# Mutations in a minibinder against the tail tube terminator protein

Target, the tail tube terminator protein: MSRRTSIVKALIQRIGEELDGSQPDKYYTNIYGNVSYKTFKFEEIQEFPYIGVMAGSESYQYQASRQKWNFLGVSIFLYDQDEDDVQLKLEYLIEDIKTIIDSEYEITYTVTKPDGSELIAKTTEMDMISTDTDEGIFKPFGFAEVQITIRYAADRRIYD

Starting minibinder: MEETIRRVEDIARRSGDRLALMAAKMLRIPSEGVSDEVAERRYRAVRRPDGTTLEEVLDRDEPNNPLYVAQLIELVAALTVALFTAILAQPQ

Structure prediction before any mutation:
């Protein structure tokens, strides 16, 4: 499993575990495990609320020690339905995502090398970038998008 | 329906309007969940209160006009809701 894929799947697991209704003093929403790697197929958006997570653009910053910092862009898509006030439900989802991102910036992820061996690593930074809402134009459906950046260091591959 | 979605996406892109871009994105999702016949029927039926159709708005193609962009968003959102509603009403 690639670094980017492993990071996103670990984030998905964290979101599902945090938003399971067991922490009502910390979170507003129970998503009932409705979080996955986004594929844009409607079959995955049949139950509400739903959260899709997708890796996006990545940028790089090389360090003097031949280490590379990777800044992985990640999109978190929030989708809900409510006949009365879907915008309020979306705002609670956004608050819960902010809480998750702010609470712990380290994600443990696994690298599978070409020889089949595994390396375990941790991300070093996770930052909120932006939030966009649909402003109510799809009532009773609601859509919001949260952008974050996840930083991870990777060894230079020129040794191997 | 693919051509209609592409026309919406193109106009939204040229407008630069954030909400138009989001509306185009949201239209594509449920369009893949219905038959072409259902999608075409809903496309033909959506209209503003004054009778203006989505096809008429797409044909005008005025991305730099804020009133036009508002009309486009309204009709695209209405079509999107109609398609989601049709999918969720199916017993499958």
């Amino acid at each position: 499993m690639s670094r980017r894929t492993s990071i996103v799947k670990a984030l998905i697991q964290r979101i599902g575990e945090e938003l399971d209704g067991s922490q009502p003093d910390k979170y507003y929403t129970n998503i009932y495990g409705n979080v996955s790697y986004k594929t844009f197929k409607f079959e995955e958006i049949q139950e509400f609320p739903y959260i899709g997570v997708m890796a996006g653009s990545e940028s790089y910053q090389y360090q003097a020690s031949r280490q590379k910092w990777n800044f992985l862009g990640v999109s978190i898509f929030l989708y809900d339905q409510d006949e009365d006030d879907v915008q309020l439900k979306l705002e609670y989802l956004i608050e819960d995502i902010k809480t998750i991102i702010d609470s712990e910036y380290e994600i443990t992820y696994t690298v599978t090398k070409p020889d089949g061996s595994e390396l375990i690593a941790k991300t070093t930074e996770m930052d909120m970038i932006s939030t966009d809402t649909d402003e109510g134009i799809f009532k009773p459906f609601g859509f919001a998008e949260v952008q974050i950046t996840i930083r991870y260091a990777a060894d230079r591959r020129i040794y191997d | 329906m693919e051509e209609t979605i592409r026309r919406v996406e193109d106009i939204a892109r040229r407008s630069g309007d954030r909400l138009a871009l989001m509306a185009a994105k949201m239209l594509r999702i449920p369009s893949e969940g219905v038959s072409d016949e259902v999608a075409e029927r809903r496309y033909r039926a959506v209209r503003r209160p004054d009778g203006t159709t989505l096809e008429e708005v797409l044909d005008r193609d005025e991305p730099n006009n804020p009133l036009y962009v508002a009309q486009l968003i309204e009709l695209v959102a209405a079509l999107t809701v109609a398609l989601f509603t049709a999918i969720l009403a199916q017993p499958q």

All structures and binding effects described here were computed, and none was measured.

Round 1. L19F scored far below the starting design. In helix 2 of the binder, Leu19 had rested against Asp134, Glu135 and Ile137 in a target loop. With phenylalanine, no reliable bound arrangement emerged. The rigid ring may have been too bulky for that spot, and the starting design remained the incumbent.

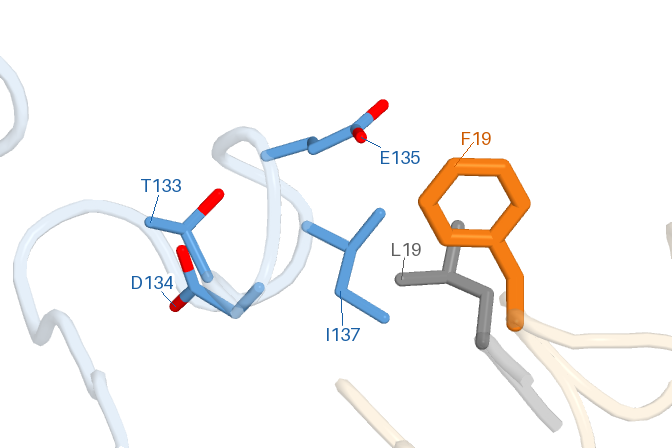
L19F beside target Thr133, Asp134, Glu135 and Ile137, with the old side chain gray, the new one orange and target residues blue. In every panel, a dashed line is a polar contact in that particular model; only those that persist from model to model count as bonds in the text.

Round 2. R18H/F84L was predicted to be harmless but no improvement, and was not kept. Arg18, in helix 2, had formed a salt bridge with target Glu135 and a hydrogen bond to the Thr133 backbone; histidine merely lay against Asp132. In helix 5, Leu84 retained phenylalanine's contacts with target Phe42 and Phe141, and binder Gln92 newly reached target Gln46. Losses and gains may have cancelled, but the two mutations could not be judged separately.

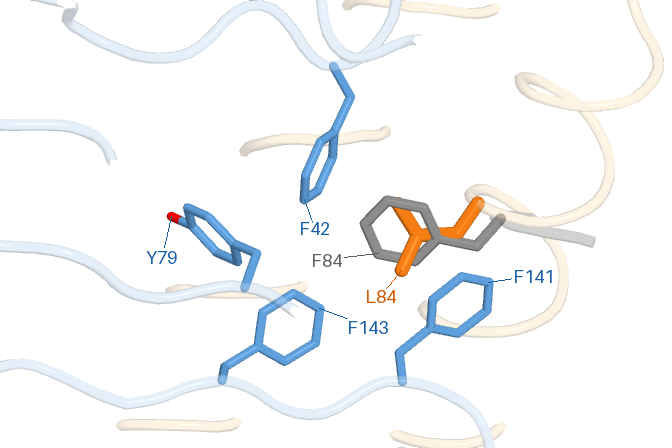
F84L with target Phe42, Tyr79, Phe141 and Phe143.

Round 3. A23Y was predicted to be very harmful and was dropped. Ala23, in helix 2, had only grazed target Ile137 and Phe138. Although this might suggest a gap to fill, the tyrosine variant could not be placed confidently on the target. There was probably too little room for a ring.

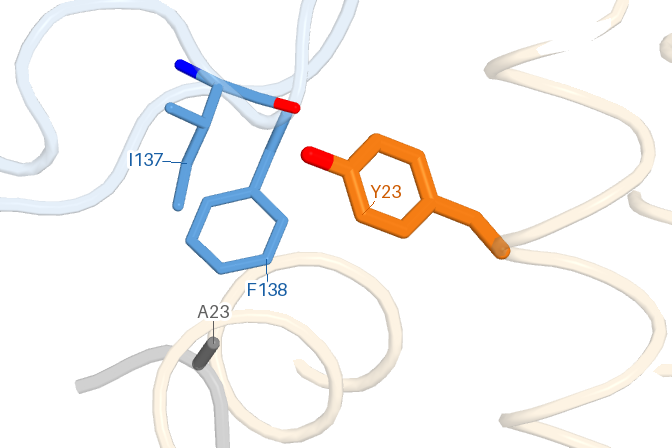
A23Y laid onto the earlier design's pose, near target Ile137 and Phe138.

Round 4. With V8A/R44A, the modelled interaction got stronger, and the pair became part of the incumbent. Binder positions 8 (helix 1) and 44 (helix 3) had no lasting contact with the target before or after, so contacts did not explain the gain. Alanine favors helices and might have steadied the fold, but neither mutation was tested alone.

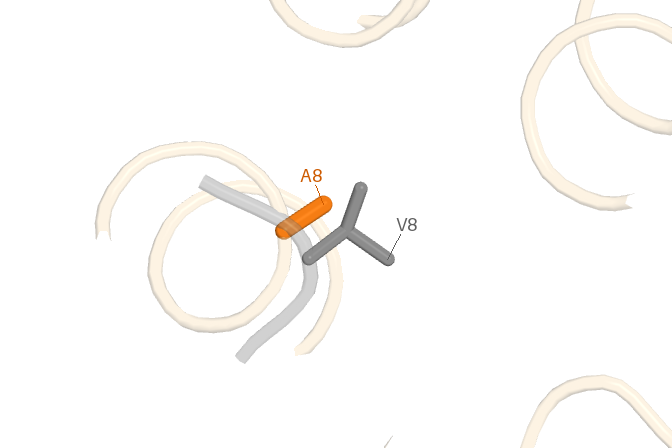
V8A, with no target residue close enough to be drawn.

Round 5. L19F, tried on the new incumbent, scored far below it and was rejected. Leucine had touched target Asp134 and Glu135, whereas phenylalanine touched only Glu135. Neighboring Arg18 gained a salt bridge to target Asp132 but lost its hydrogen bond to the Thr133 backbone, suggesting that the ring unsettled the fit against this loop.

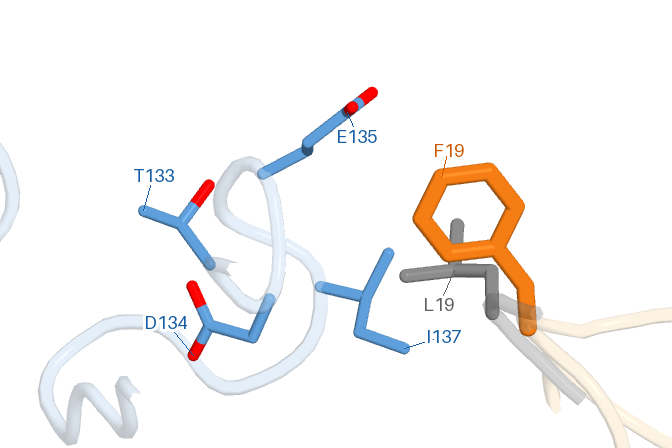
L19F with target Thr133, Asp134, Glu135 and Ile137.

Round 6. E32R left the modelled interaction essentially unchanged, and the incumbent stood. Glu32, in helix 2, had brushed target Phe40, while arginine lay against Phe42. Arginine can stack on aromatic rings, but neither that contact nor the reversed charge brought a clear benefit.

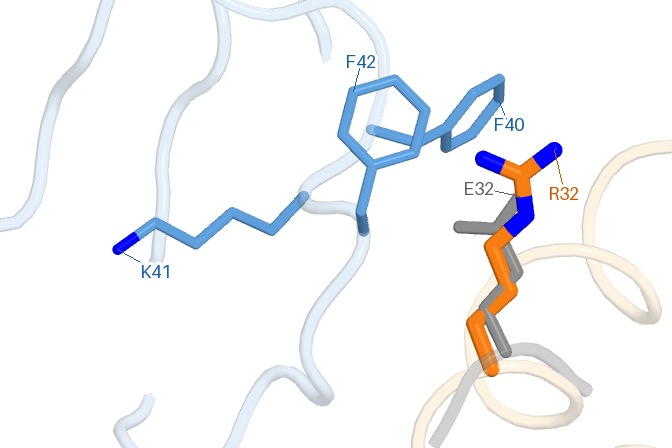
E32R with target Phe40, Lys41 and Phe42.

Round 7. F84M was predicted to be helpful and was carried forward. Phe84 had contacted target Ile45, Phe141 and Phe143; methionine kept both rings and exchanged Ile45 for Phe42. Further along helix 5, Ile87 reached target Glu43 and Leu88 reached Phe42. Arg18 gained a salt bridge to target Asp132, while Ile29 lost target Tyr79. A flexible, sulfur-bearing chain may have settled among the aromatic residues more easily than another ring.

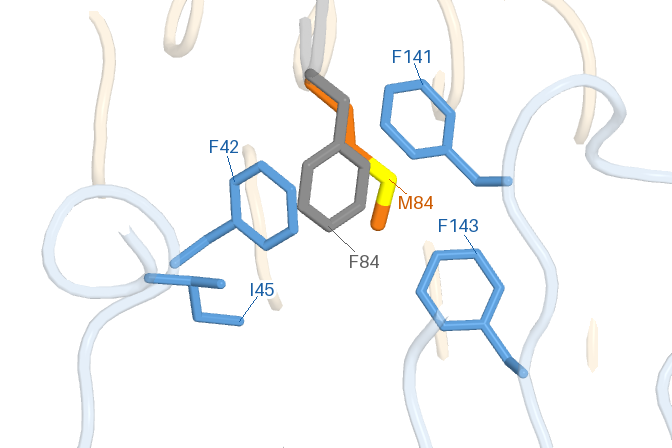
F84M with target Phe42, Ile45, Phe141 and Phe143.

Round 8. T85R scored level with the incumbent and was not adopted. Thr85, in helix 5, had scarcely reached target Phe141. Arginine lay along Pro140 and Phe141 and formed a salt bridge with target Glu83. The cost of desolvating and immobilizing a long charged side chain may have offset these additions.

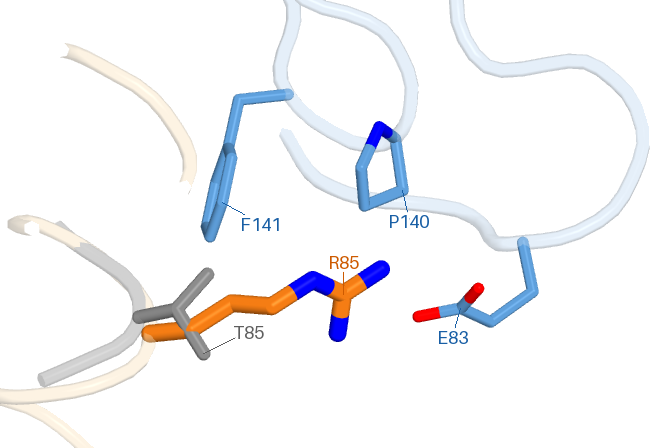
T85R with target Glu83, Pro140 and Phe141.

Round 9. A77Y scored far below the incumbent and was discarded. Ala77, in helix 5, had sat directly against target Ile137 and Phe138, and tyrosine left no dependable model of the complex. The small methyl group probably allowed a close approach that a large side chain prevented.

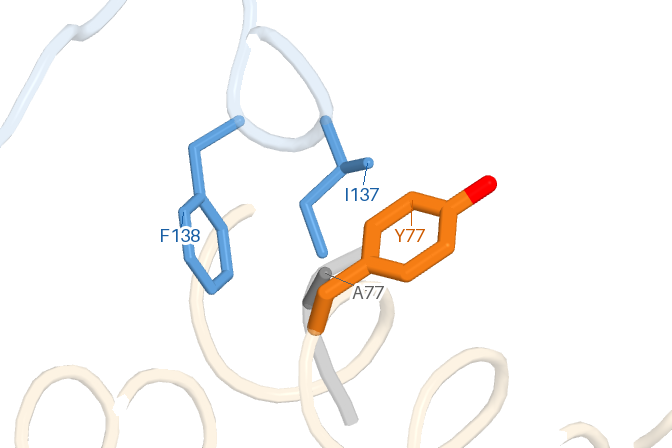
A77Y laid onto the earlier design's pose, beside target Ile137 and Phe138.

Round 10. M22F made the modelled interaction stronger and entered the incumbent. In helix 2, phenylalanine preserved methionine's contacts with target Asp132, Thr133, Asp134 and Phe138 and added Phe143. Binder Ile29 also formed a backbone-to-backbone hydrogen bond with target Phe42. This site apparently had room for a ring, whose broad face could pack with the target's aromatic side chains.

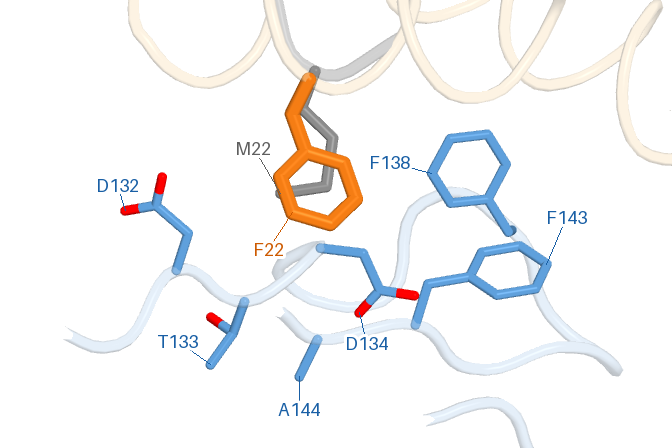
M22F with target Asp132, Thr133, Asp134, Phe138, Phe143 and Ala144.

Round 11. P30L scored above the incumbent and replaced it. Pro30, in helix 2, had touched target Phe42, whereas leucine reached Phe143. Binder Phe22 gained target Ala144, Met26 gained Tyr79, and Ile29 gained Thr39. In exchange, Ile29 and Met84 lost contact with target Phe42, including Ile29's backbone hydrogen bond. Leucine's hydrophobic reach, or relief from proline's backbone constraint, may have seated the helix better.

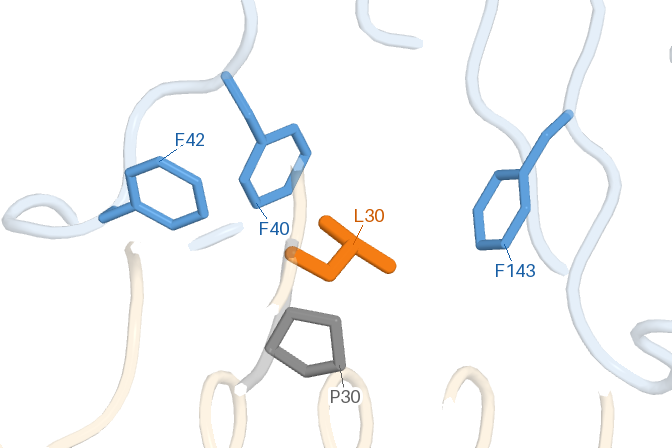
P30L with target Phe40, Phe42 and Phe143.

Round 12. Under L19Y the modelled interaction got much weaker, so leucine stayed. Tyrosine touched and hydrogen-bonded to target Glu135 but gave up leucine's contacts with Asp134 and Ile137. Arg18 again lost its bond to the target's Thr133 backbone. The added hydroxyl apparently could not compensate for a poorly fitting ring.

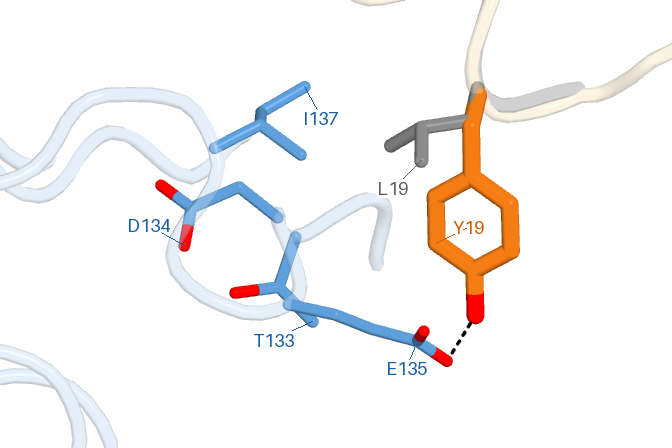
L19Y with target Thr133, Asp134, Glu135 and Ile137.

Round 13. L19F was predicted to be very harmful in this background too, and was set aside. Of leucine's target partners Asp134, Glu135 and Ile137, only Glu135 remained. Arg18 lost both its Thr133 hydrogen bond and its Glu135 salt bridge, and Ile29 lost target Thr39. New contacts from Met26 to target Phe77 and Met84 to target Tyr79 did not rescue it. The recurring failure pointed to a local problem of shape.

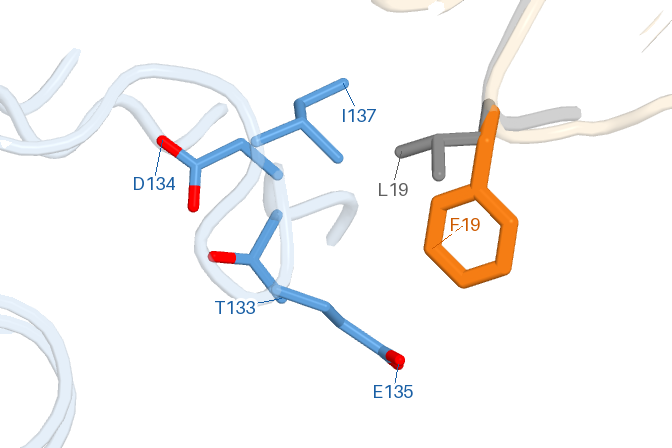
L19F near target Thr133, Asp134, Glu135 and Ile137.

Round 14. Q92I scored far below the incumbent and was not retained. Gln92, in the loop at the binder's C-terminus, had only skimmed target Glu43, Glu44 and Ile45. With isoleucine, the binder's position became uncertain. A hydrophobic residue may suit those acidic neighbors poorly, but such faint contacts did not explain so large a drop.

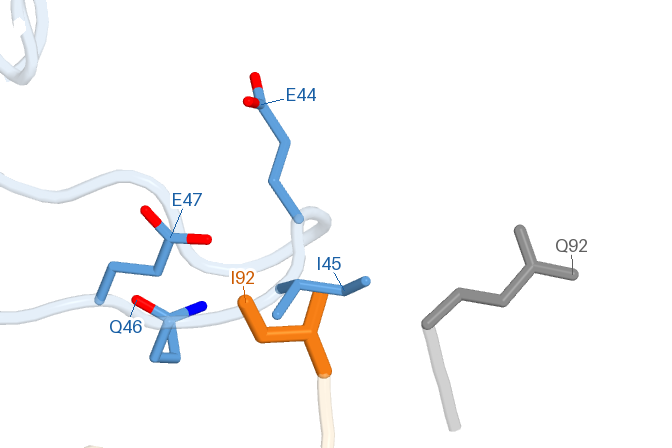
Q92I laid onto the earlier design's pose, near target Glu44, Ile45, Gln46 and Glu47.

Round 15. L88F weakened the modelled interaction, and the incumbent was kept. In helix 5, phenylalanine met the same target residues as leucine: Gln46, Phe48 and Phe141. Binder Met84, one turn away, lost its contact with Phe48. The larger ring may have crowded its neighbor without finding new partners.

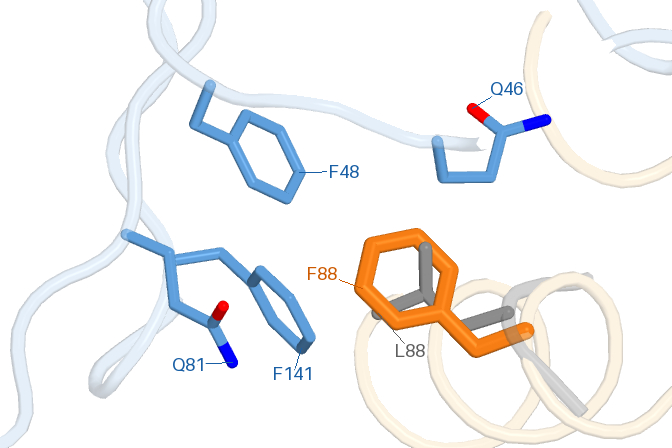
L88F with target Gln46, Phe48, Gln81 and Phe141.

Round 16. A77K was predicted to be very harmful and went no further. Alanine's packing against target Ile137 and Phe138 gave way to a complex with no trustworthy arrangement. Lysine brought charge to a hydrophobic spot, but since uncharged tyrosine had also failed here, size was the likelier common cause.

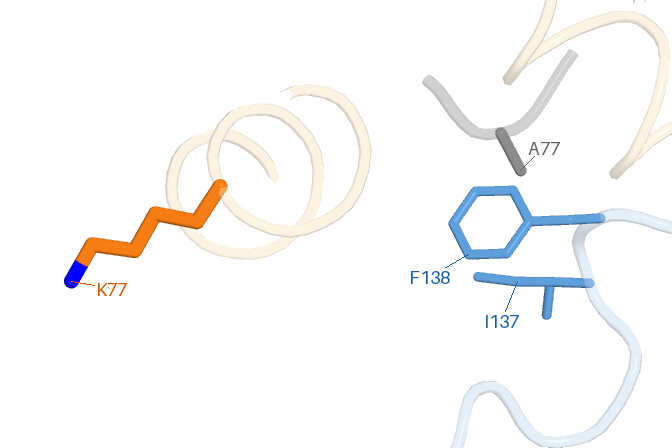
A77K laid onto the earlier design's pose, beside target Ile137 and Phe138.

Round 17. R18M scored below the incumbent and was rejected. Arginine had formed salt bridges with target Asp132 and Glu135 and a hydrogen bond to the Thr133 backbone; methionine made no persistent contact. Met26 gained target Phe77, while Leu88 lost target Gln46. The decline probably reflected the loss of polar bonds at this acidic patch, although histidine had been tolerated alongside F84L.

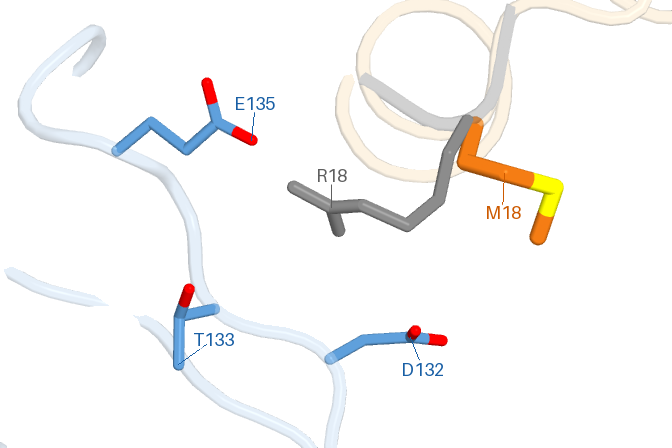
R18M with target Asp132, Thr133 and Glu135.

The best design was the incumbent from round 11, carrying V8A/M22F/P30L/R44A/F84M. It scored far above the starting design, and its interface was predicted with confidence.

Final minibinder: MEETIRRAEDIARRSGDRLALFAAKMLRILSEGVSDEVAERRYAAVRRPDGTTLEEVLDRDEPNNPLYVAQLIELVAALTVALMTAILAQPQ

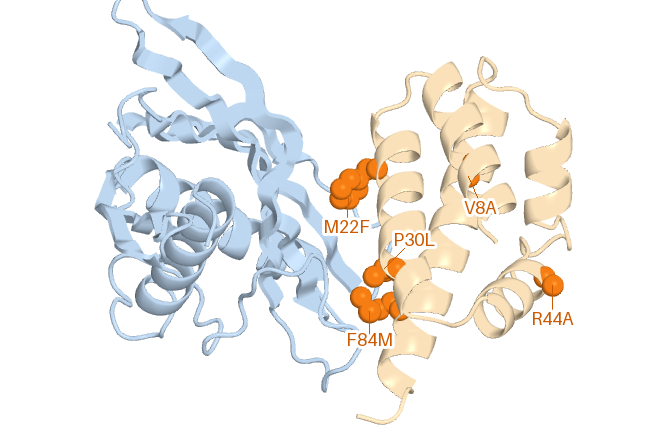
The whole final complex, with the target pale blue, the binder pale orange and side chains that differ from the start as orange spheres.

The predictions favored a binder that covered the target's aromatic surface with closely fitted hydrophobic side chains from helices 2 and 5. In helix 2, that meant phenylalanine at 22 against target Phe138 and Phe143, and leucine at 30 against Phe143, supported by Met26 and Ile29. In helix 5, it meant flexible methionine at 84 among target Phe40, Phe48, Phe141 and Phe143, with leucine rather than phenylalanine at 88. Binder Ile73, Thr80, Val81 and Ile87 completed the packing but were never varied.

Along the target's acidic stretch, the predictions favored arginine at binder position 18 for Asp132, Glu135 and the Thr133 backbone, and leucine at 19 for Asp134, Glu135 and Ile137. Binder Lys25, also untested, paired with target Glu145. Near target Ile137 and Phe138, small alanines were preferred at binder positions 23 and 77.

The changes to avoid were aromatic rings at binder positions 19, 23, 77 and 88, lysine at 77, methionine at 18 and isoleucine at 92. Arginine at 32 or 85 added contacts without predicted benefit, so fit appeared to matter more than simply touching more of the target.